Shaping a nanobody against holo-[acyl-carrier-protein] synthase

A surface that sets exposed aromatic rings beside charged side chains poses a double problem: a binder must cover the oily parts while leaving each charge either a polar partner or access to water. The target here, holo-[acyl-carrier-protein] synthase from Bacillota, offers such a site to a nanobody. All structures and binding outcomes below are predictions from a modelled interface, not measurements.

Target sequence: MIFGIGTDIFLMSRIAKQAISDGDPFIMRSYTEKERKESKNHNNLEIYYATRFSAKEAVYKSISKIGLEFRPEEIEILCDLDGCPRVFLYGKTEQALSQKTSKKYAVFISISYDTEYCSTFAVAEIF

Starting nanobody: QVQLVESGGGLVQPGRSLRLSCAASGYTIRNSINAWYRQAPGKQRELVASIFSFGSTDYADSVKGRFTISRDNGKNTVYLQMNSLKPEDTAVYYCNVGFLKYWGQGTQVTVSS

Backbone model:
């Protein structure tokens, strides 16, 4: 059963160029260590972080009706071996969703962008 | 062509309040990430408060309960309400919009007897 859907869209032209350095306070607060390590394999750090943040927001929108606060560091987006983005929930975000769904849920995402737009979609499913 | 105009800084006594404003032109702040940072002399710039695209907020531990970030989409302006100011809050405060892209020039806040 579809529990919720979230989407986000933004202009690629609004992504800063070469603006992110090691230890950036927003990056340290908002992303997991694994995400920060994965970013080093990406050609453009700013695109990596902006598209993943948009995905975190889409995931949150898909589940926010359970009454949780947005904690982007608890919504981890990592690519699997096939390059497909996967969602991993932690902390209070995971606990709140597990309680509401009796641990029978899945969250899926899709991230797509071209030169002009980035679009992110999230679907939360319960069983 | 994006301009951010910060205002509302100044010299105040401990325990008093200030409201910082960051008026944006050339960039629509609706549905974007906006933040306030600060930098004290001899210290690194730190994140003070963030407001996310759908309106939820996050704060540094040192300011939780005293500072409130907000946004008025009609005025295209981001605010930082700073209550119960302490000498440790003395810094230059910077507005950031557009996911780290656009920065204001900074406004000085000094909390001193």
């Amino acid at each position: 059963m579809i529990f919720g859907i979230g989407t986000d869209i933004f202009l690629m032209s609004r992504i800063a160029k070469q603006a992110i350095s090691d230890g950036d306070p927003f990056i340290m607060r908002s992303y997991t260590e694994k995400e920060r390590k994965e970013s080093k394999n990406h050609n453009n750090l700013e695109i990596y972080y902006a598209t993943r943040f948009s995905a975190k927001e889409a995931v949150y929108k898909s589940i926010s009706k359970i009454g949780l606060e947005f904690r982007p560091e608890e919504i981890e987006i990592l690519c699997d071996l096939d390059g497909c983005p996967r969602v991993f929930l932690y902390g209070k975000t995971e606990q709140a969703l597990s309680q509401k769904t009796s641990k029978k849920y899945a969250v899926f995402i899709s991230i797509s962008y071209d030169t002009e737009y980035c679009s992110t979609f999230a679907v939360a499913e319960i069983f | 062509q994006v301009q951010l105009v910060e205002s509302g800084g100044g010299l105040v006594q401990p325990g008093r309040s200030l409201r910082l404003s960051c008026a944006a032109s050339g960039y629509t702040i609706r549905n974007s990430i906006n933040a306030w940072y600060r930098q004290a002399p001899g210290k690194q710039r730190e994140l003070v408060a963030s407001i996310f695209s759908f309106g939820s907020t996050d704060y540094a531990d040192s300011v939780k309960g005293r500072f409130t970030i907000s946004r008025d989409n009609g005025k295209n302006t981001v605010y930082l309400q700073m209550n119960s100011l302490k000498p440790e809050d003395t810094a230059v405060y910077y507005c950031n919009v557009g996911f780290l892209k656009y920065w204001g020039q900074g406004t000085q806040v000094t909390v001193s007897s």

Numbering is sequential along each chain and follows no antibody scheme. At the start, the binder's Ile33 in CDR1, Phe52 in CDR2 and Phe99 in CDR3 converge on the target's Phe26 and Phe53. Binder Ser53 hydrogen-bonds to target Glu57, and binder Asp58 forms a salt bridge with target Arg29. Each variant is made from, and compared with, the best design so far, called the incumbent.

Tyr59Arg/Lys101Leu comes out ahead in the prediction and becomes the incumbent. In CDR2, position 59 loses its backbone hydrogen bond to target Arg29. In CDR3, leucine gives up lysine's hydrogen bond to the target's Ser13 backbone but lies along the whole stretch from Arg14 to Lys17. Binder Asn31 also gains a backbone hydrogen bond to target Arg14. The broader packing may outweigh the lost bonds, though neither substitution is tested alone.

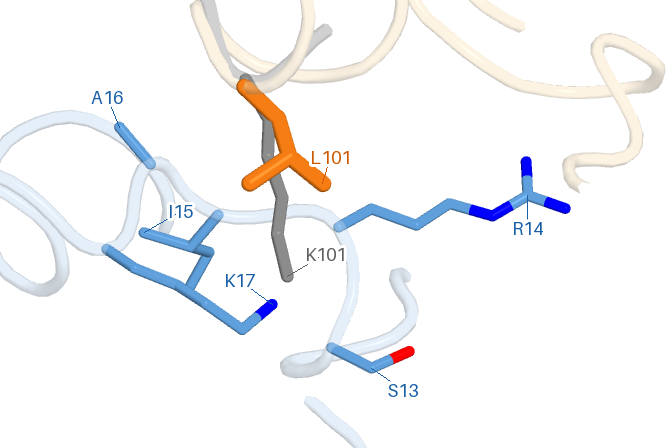
Lys101Leu beside target Ser13 to Lys17, with the old side chain gray, the new one orange and target residues blue. Each close-up shows one of several predicted models, with close polar atoms joined by dashes; the discussion ignores those that don't recur across predictions.

Asn31Asp/Ser56Lys/Asp58Asn brings a large predicted loss. In CDR1, position 31 loses its bond to target Arg14. In CDR2, Lys56 reaches target Tyr60, while Asn58 trades the salt bridge with target Arg29 for a hydrogen bond to the backbone of target Phe70. Removing the arginine's charged partner is one plausible cause.

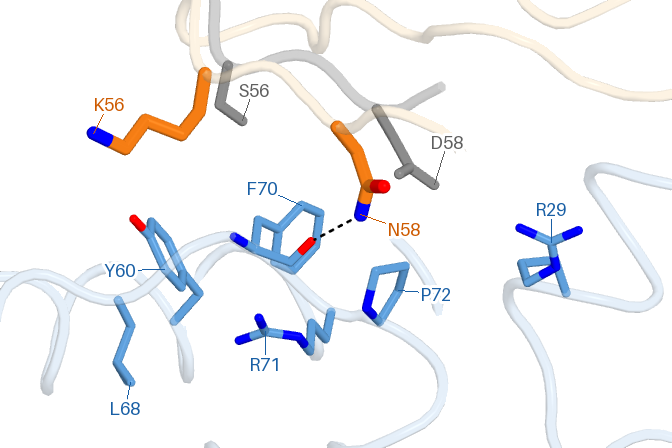
Asp58Asn and Ser56Lys near target Arg29, Tyr60 and Phe70.

With Phe52Ala/Leu100Ile, the modelled interaction gets much weaker. The incumbent's Phe52 rests against target Phe26, Phe53 and Phe70, and its Leu100, in CDR3, against target Ile20 and Asp24. The variant cannot be placed reliably, so its contacts are unknown, but alanine would presumably leave a hollow among those rings.

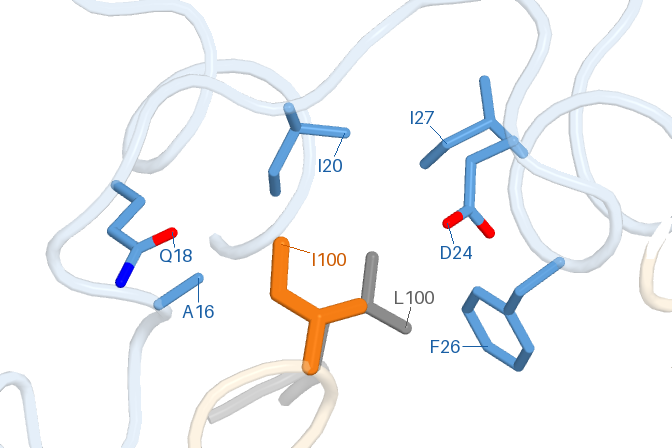
Leu100Ile, laid onto the incumbent's pose, near target Ile20, Asp24 and Phe26.

Phe54Tyr/Leu101Lys leaves the prediction about level, so the incumbent stays. In CDR2, Tyr54 gains a hydrogen bond to target Asp8 but leaves target Tyr60 and Phe70. Lys101 recovers its bond to the backbone of target Ser13 and adds a backbone bond to target Gln18, while binder Asn31 lets go of target Arg14. The gains and losses may cancel.

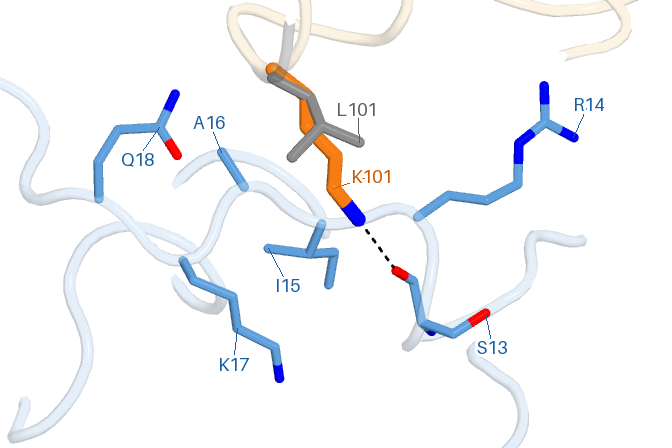
Leu101Lys alongside target Ser13 to Gln18.

Phe54Tyr/Ser56Met is less likely to bind, by the model. Where serine only grazed target Phe70, Met56 lies against target Glu57, Tyr60 and Phe70, all former partners of binder Phe54. Tyr54 touches target Asp8 and Lys61 without hydrogen bonding, and the bond from binder Asn31 is lost again. The enlarged CDR2 side chains may be competing for one surface.

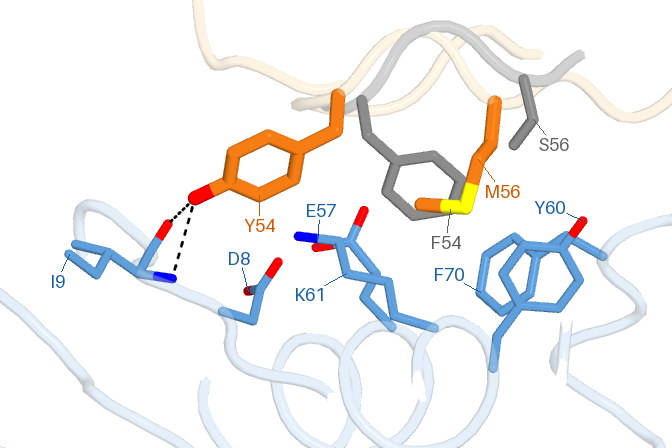
Phe54Tyr and Ser56Met among target Asp8, Glu57, Tyr60, Lys61 and Phe70.

Asp58Phe/Phe99Tyr comes out far behind in the prediction, with no dependable placement on the target. Phenylalanine at 58 cannot keep the salt bridge to target Arg29. The incumbent's Phe99 sits among target Phe10, Ile20, Phe26, Tyr49, Ala50 and Phe53, a largely nonpolar pocket where a hydroxyl could be costly to bury. Either substitution could be responsible.

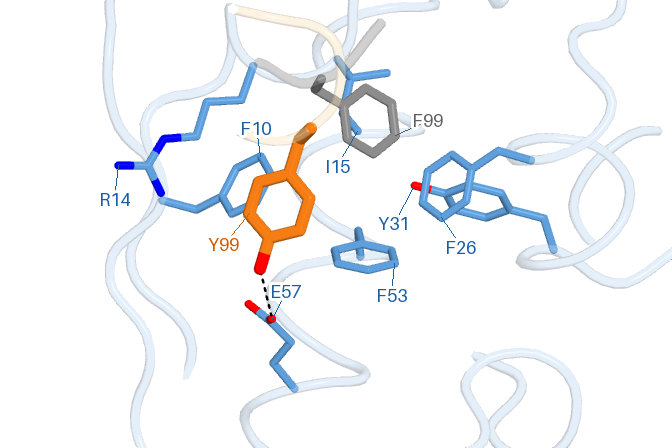
Phe99Tyr with target Phe10, Phe26, Tyr31 and Phe53.

For Phe52Ile/Phe99Asp, the predicted loss is large, and the model settles on no trustworthy complex. Both of the binder rings that meet target Phe26 and Phe53 are removed. Isoleucine remains hydrophobic but lacks a flat face, and aspartate would probably have to shed its water in a pocket that offers little in return.

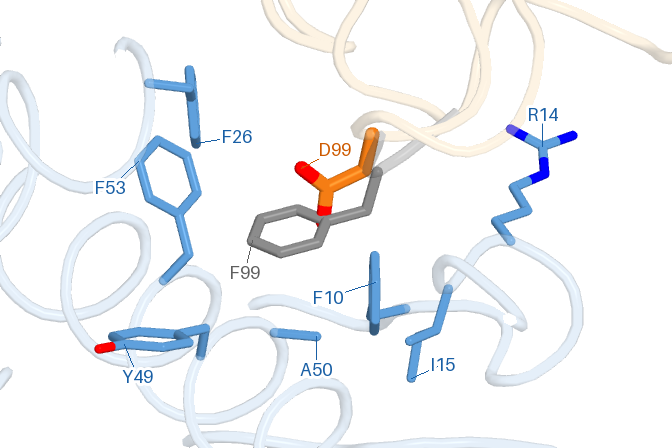
Phe99Asp, laid onto the incumbent's pose, among target Phe26, Tyr49, Ala50 and Phe53.

Ser53Asn/Phe54Gly makes the modelled interaction far weaker and leaves the binder's position uncertain. In the incumbent, Ser53 holds target Glu57 through both backbone and side chain, while Phe54 covers target Glu57, Tyr60, Lys61 and Phe70. Glycine removes that cover and may loosen CDR2, and asparagine may be too long to reproduce serine's geometry.

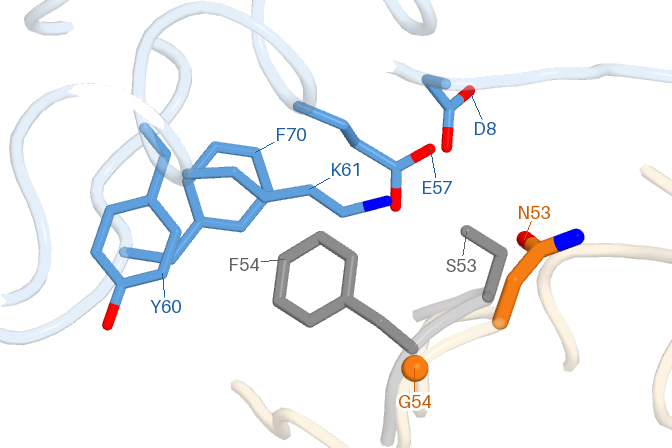
Ser53Asn and Phe54Gly, laid onto the incumbent's pose, near target Glu57, Tyr60, Lys61 and Phe70.

Phe54Tyr/Gly98Ile yields a predicted gain, and both substitutions are carried forward. Tyr54 hydrogen-bonds to target Asp8 and Lys61. In CDR3, where glycine offered almost no contact, Ile98 meets target Phe26 as binder Phe99 withdraws from it. Binder Leu100 shifts from target Ile20 to Arg14. Since Tyr54 has also appeared in level and weaker variants, the new hydrophobic contact at 98 is a tempting explanation, but the gain belongs to the pair.

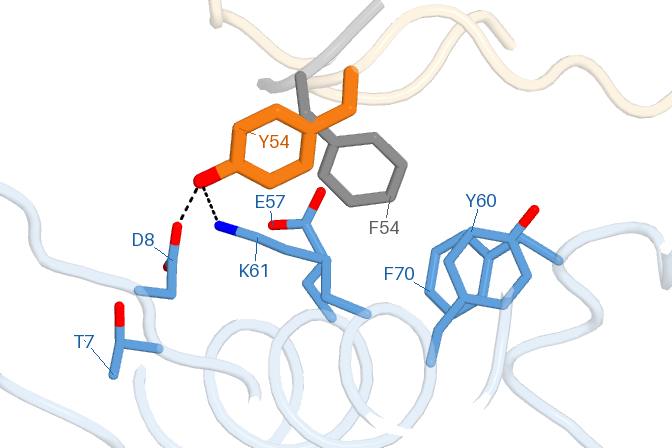
Phe54Tyr with target Asp8, Glu57, Tyr60 and Lys61.

Ser50His/Leu101Gly is much less likely to bind, by the model. In CDR2, His50 presses against target Phe26, which serine hardly reached, but Gly101 gives up most of leucine's contact with target Ala16, Gln18 and Ala19. Binder Ser53 also loses its backbone bond to target Glu57, and binder Tyr54 its bond to target Asp8. Extra bulk at 50 may displace CDR2, or the loss of packing at 101 may dominate.

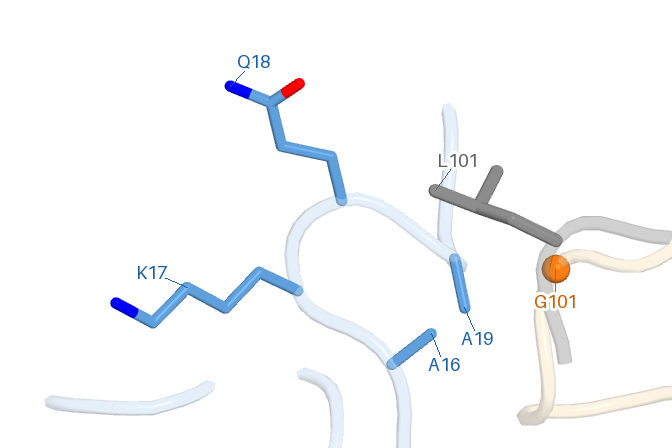
Leu101Gly beside target Ala16 to Ala19.

Phe99Trp/Leu101Val makes no clear difference to the prediction and is not kept. Trp99 retains phenylalanine's partners and adds target Phe26, Ile27 and Tyr31, whereas Val101 keeps only target Ala19. Binder Lys64 also comes near the like charge of target Arg71. The pocket appears to accept a larger ring, although any benefit may be offset elsewhere.

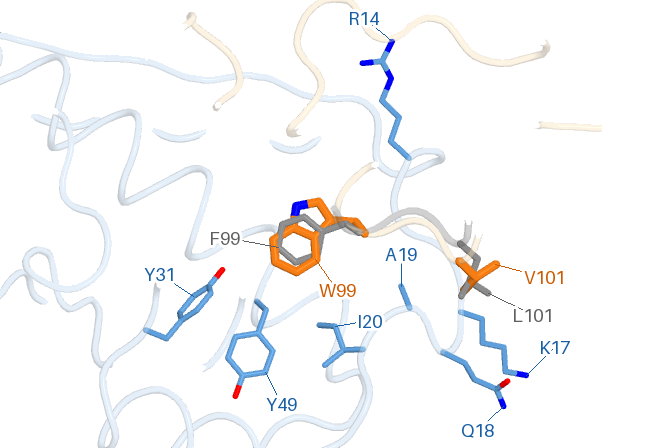
Phe99Trp and Leu101Val with target Ala19, Ile20, Tyr31 and Tyr49.

Tyr27Leu/Ser50Asp falls far behind in the prediction and yields no reliable complex. In this incumbent, Tyr27 of CDR1 only brushes target Arg14, and Ser50 only brushes target Phe26, so lost contacts do not explain the result. A carboxylate beside the aromatic patch may be unfavorable.

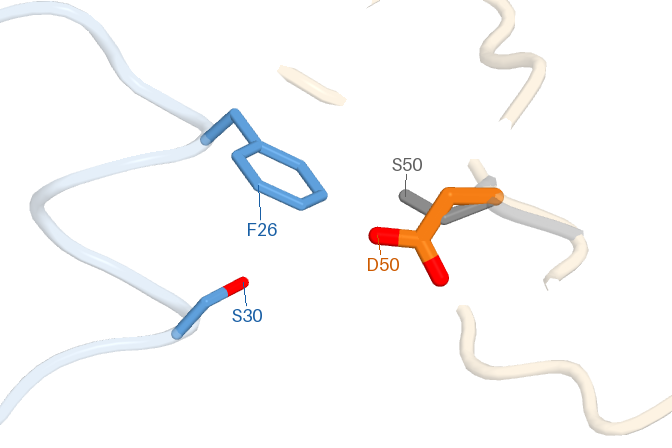
Ser50Asp, laid onto the incumbent's pose, near target Phe26 and Ser30.

Ser50Asp/Tyr54Lys produces a large predicted loss. The binder sits differently, with Asp50 forming a salt bridge to target Arg29 and Lys54 meeting target Glu69 in place of tyrosine's partners Asp8, Glu57 and Lys61. A new charge pair need not repay a disrupted interface. Both variants containing Asp50 fare poorly, which casts suspicion on it without isolating it.

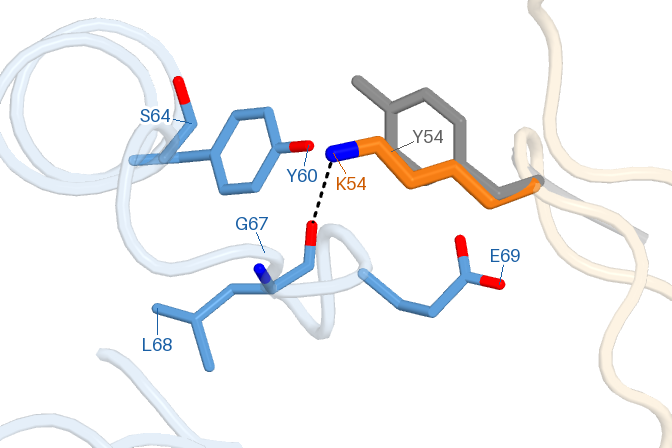
Tyr54Lys, with the old binder laid onto the new pose, near target Tyr60, Leu68 and Glu69.

With Ile98Val/Leu100Thr/Leu101Glu, the modelled interaction gets stronger, and this variant becomes the incumbent. Val98 still meets target Phe26, Thr100 has only glancing contact where leucine lay against target Arg14, and Glu101 keeps target Ala16 while releasing Gln18 and Ala19. These contacts do not account for the gain. Polar side chains may simply suit a partly exposed edge of CDR3.

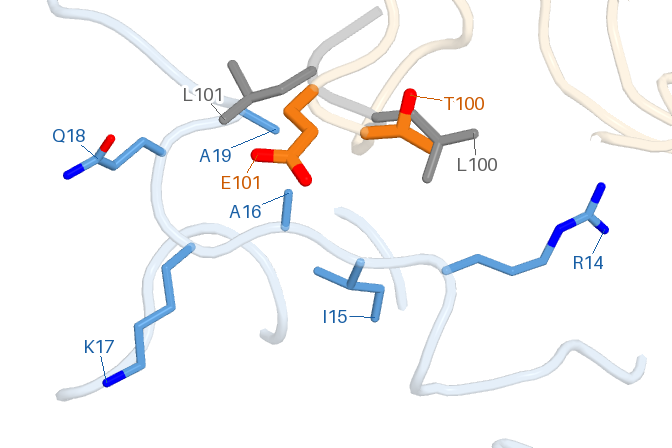
Leu100Thr and Leu101Glu along target Arg14 to Ala19.

Thr28Ile/Arg59His is about as likely to bind, by the model, and the incumbent stands. Position 28 in CDR1 scarcely reaches target Arg14 with either side chain. Position 59, which has regained its bond to target Arg29 in the incumbent, keeps it as histidine. That bond uses the binder's backbone, which may explain the tolerance.

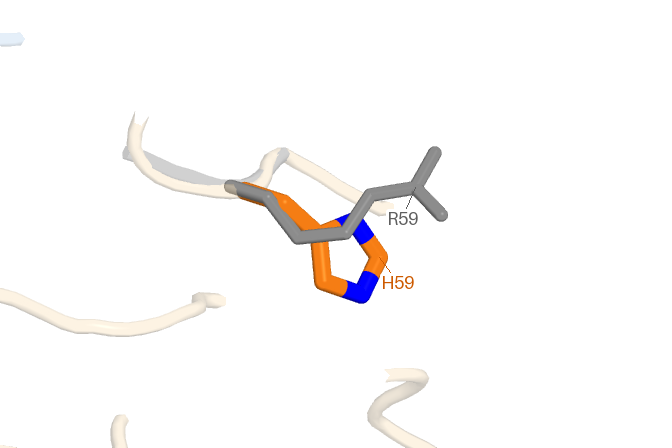
Arg59His, with no target residue close enough to be drawn.

Tyr27Gln/Ile33Ala comes out behind in the prediction. Gln27 stays against target Arg14, where Tyr27 now rests, and adds a hydrogen bond. Ala33, however, loses nearly all of isoleucine's contact with target Phe26 and Phe53, and binder Tyr54 parts from target Asp8. The added polar bond seems too little to compensate.

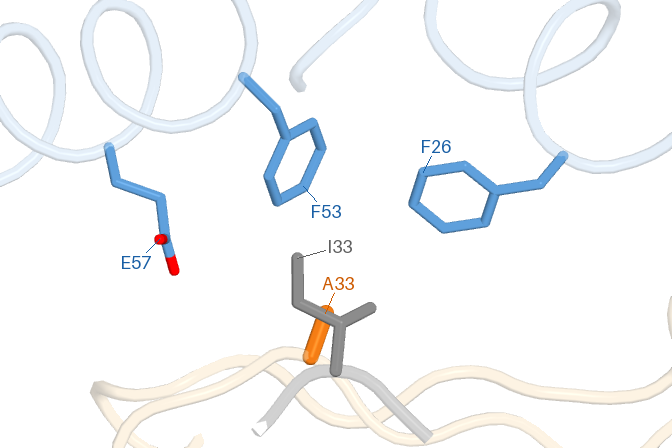
Ile33Ala near target Phe26, Phe53 and Glu57.

Arg59Tyr/Thr100Pro greatly weakens the modelled interaction, and no credible arrangement emerges. The incumbent's Arg59 bonds to target Arg29 through its backbone, as tyrosine did at the start, so suspicion falls on proline. Although Thr100 only skims the target, proline restricts the backbone and could distort neighboring binder Phe99.

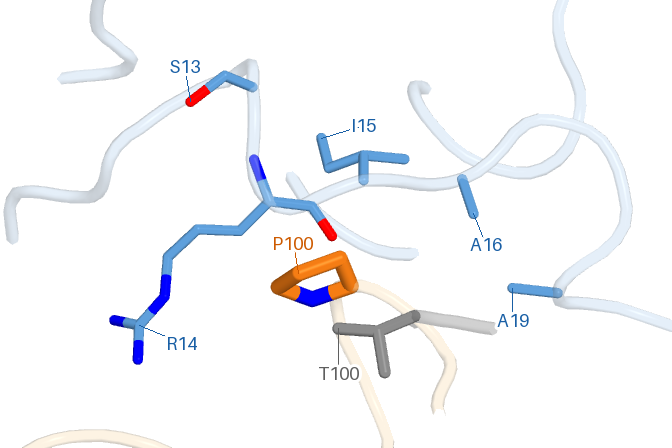
Thr100Pro, laid onto the incumbent's pose, near target Arg14, Ala16 and Ala19.

The best design overall is the Ile98Val/Leu100Thr/Leu101Glu variant, which differs from the start by Phe54Tyr/Tyr59Arg/Gly98Val/Leu100Thr/Lys101Glu. It comes out far ahead of the starting nanobody in the prediction, and its interface is modelled with confidence.

Final nanobody: QVQLVESGGGLVQPGRSLRLSCAASGYTIRNSINAWYRQAPGKQRELVASIFSYGSTDRADSVKGRFTISRDNGKNTVYLQMNSLKPEDTAVYYCNVVFTEYWGQGTQVTVSS

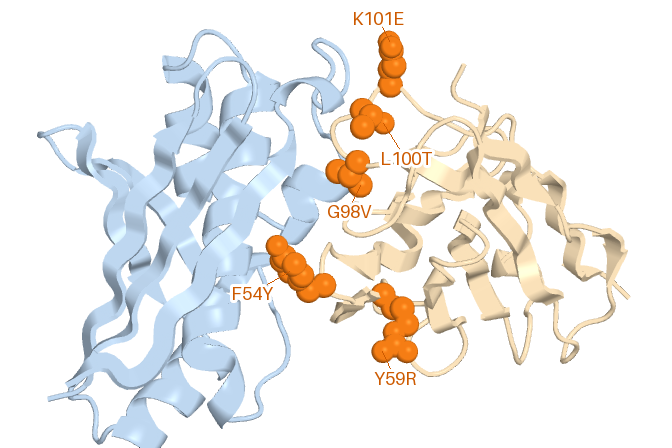
The final complex, with the target pale blue, the binder pale orange and side chains that differ from the start as orange spheres.

Against this target, the predictions favor a hydrophobic core over its Phe26 and Phe53, built from aromatic rings at binder positions 52 and 99 and branched aliphatic side chains at 33 and 98. The binder's framework residues Tyr37 and Leu47 extend that cover to target Pro25. Around the core, the favored design has matched polar partners: binder Ser53 for target Glu57, binder Asp58 for target Arg29, and a ring at 54, where tyrosine can bond to target Asp8. Binder positions 28, 59, 100 and 101 allow more variety, with polar residues suiting the latter two in the best design.

The predictions disfavor variants that shrink binder positions 33, 52 or 54, put charge at 99, remove the acid at 58, add bulk or charge at 50, lengthen Ser56, or place proline at 100 or glycine at 101. Each of these was tried alongside other substitutions, so the individual warnings remain inferences. Together they favor keeping the aromatic patch covered and its neighboring charges paired, while varying the rim.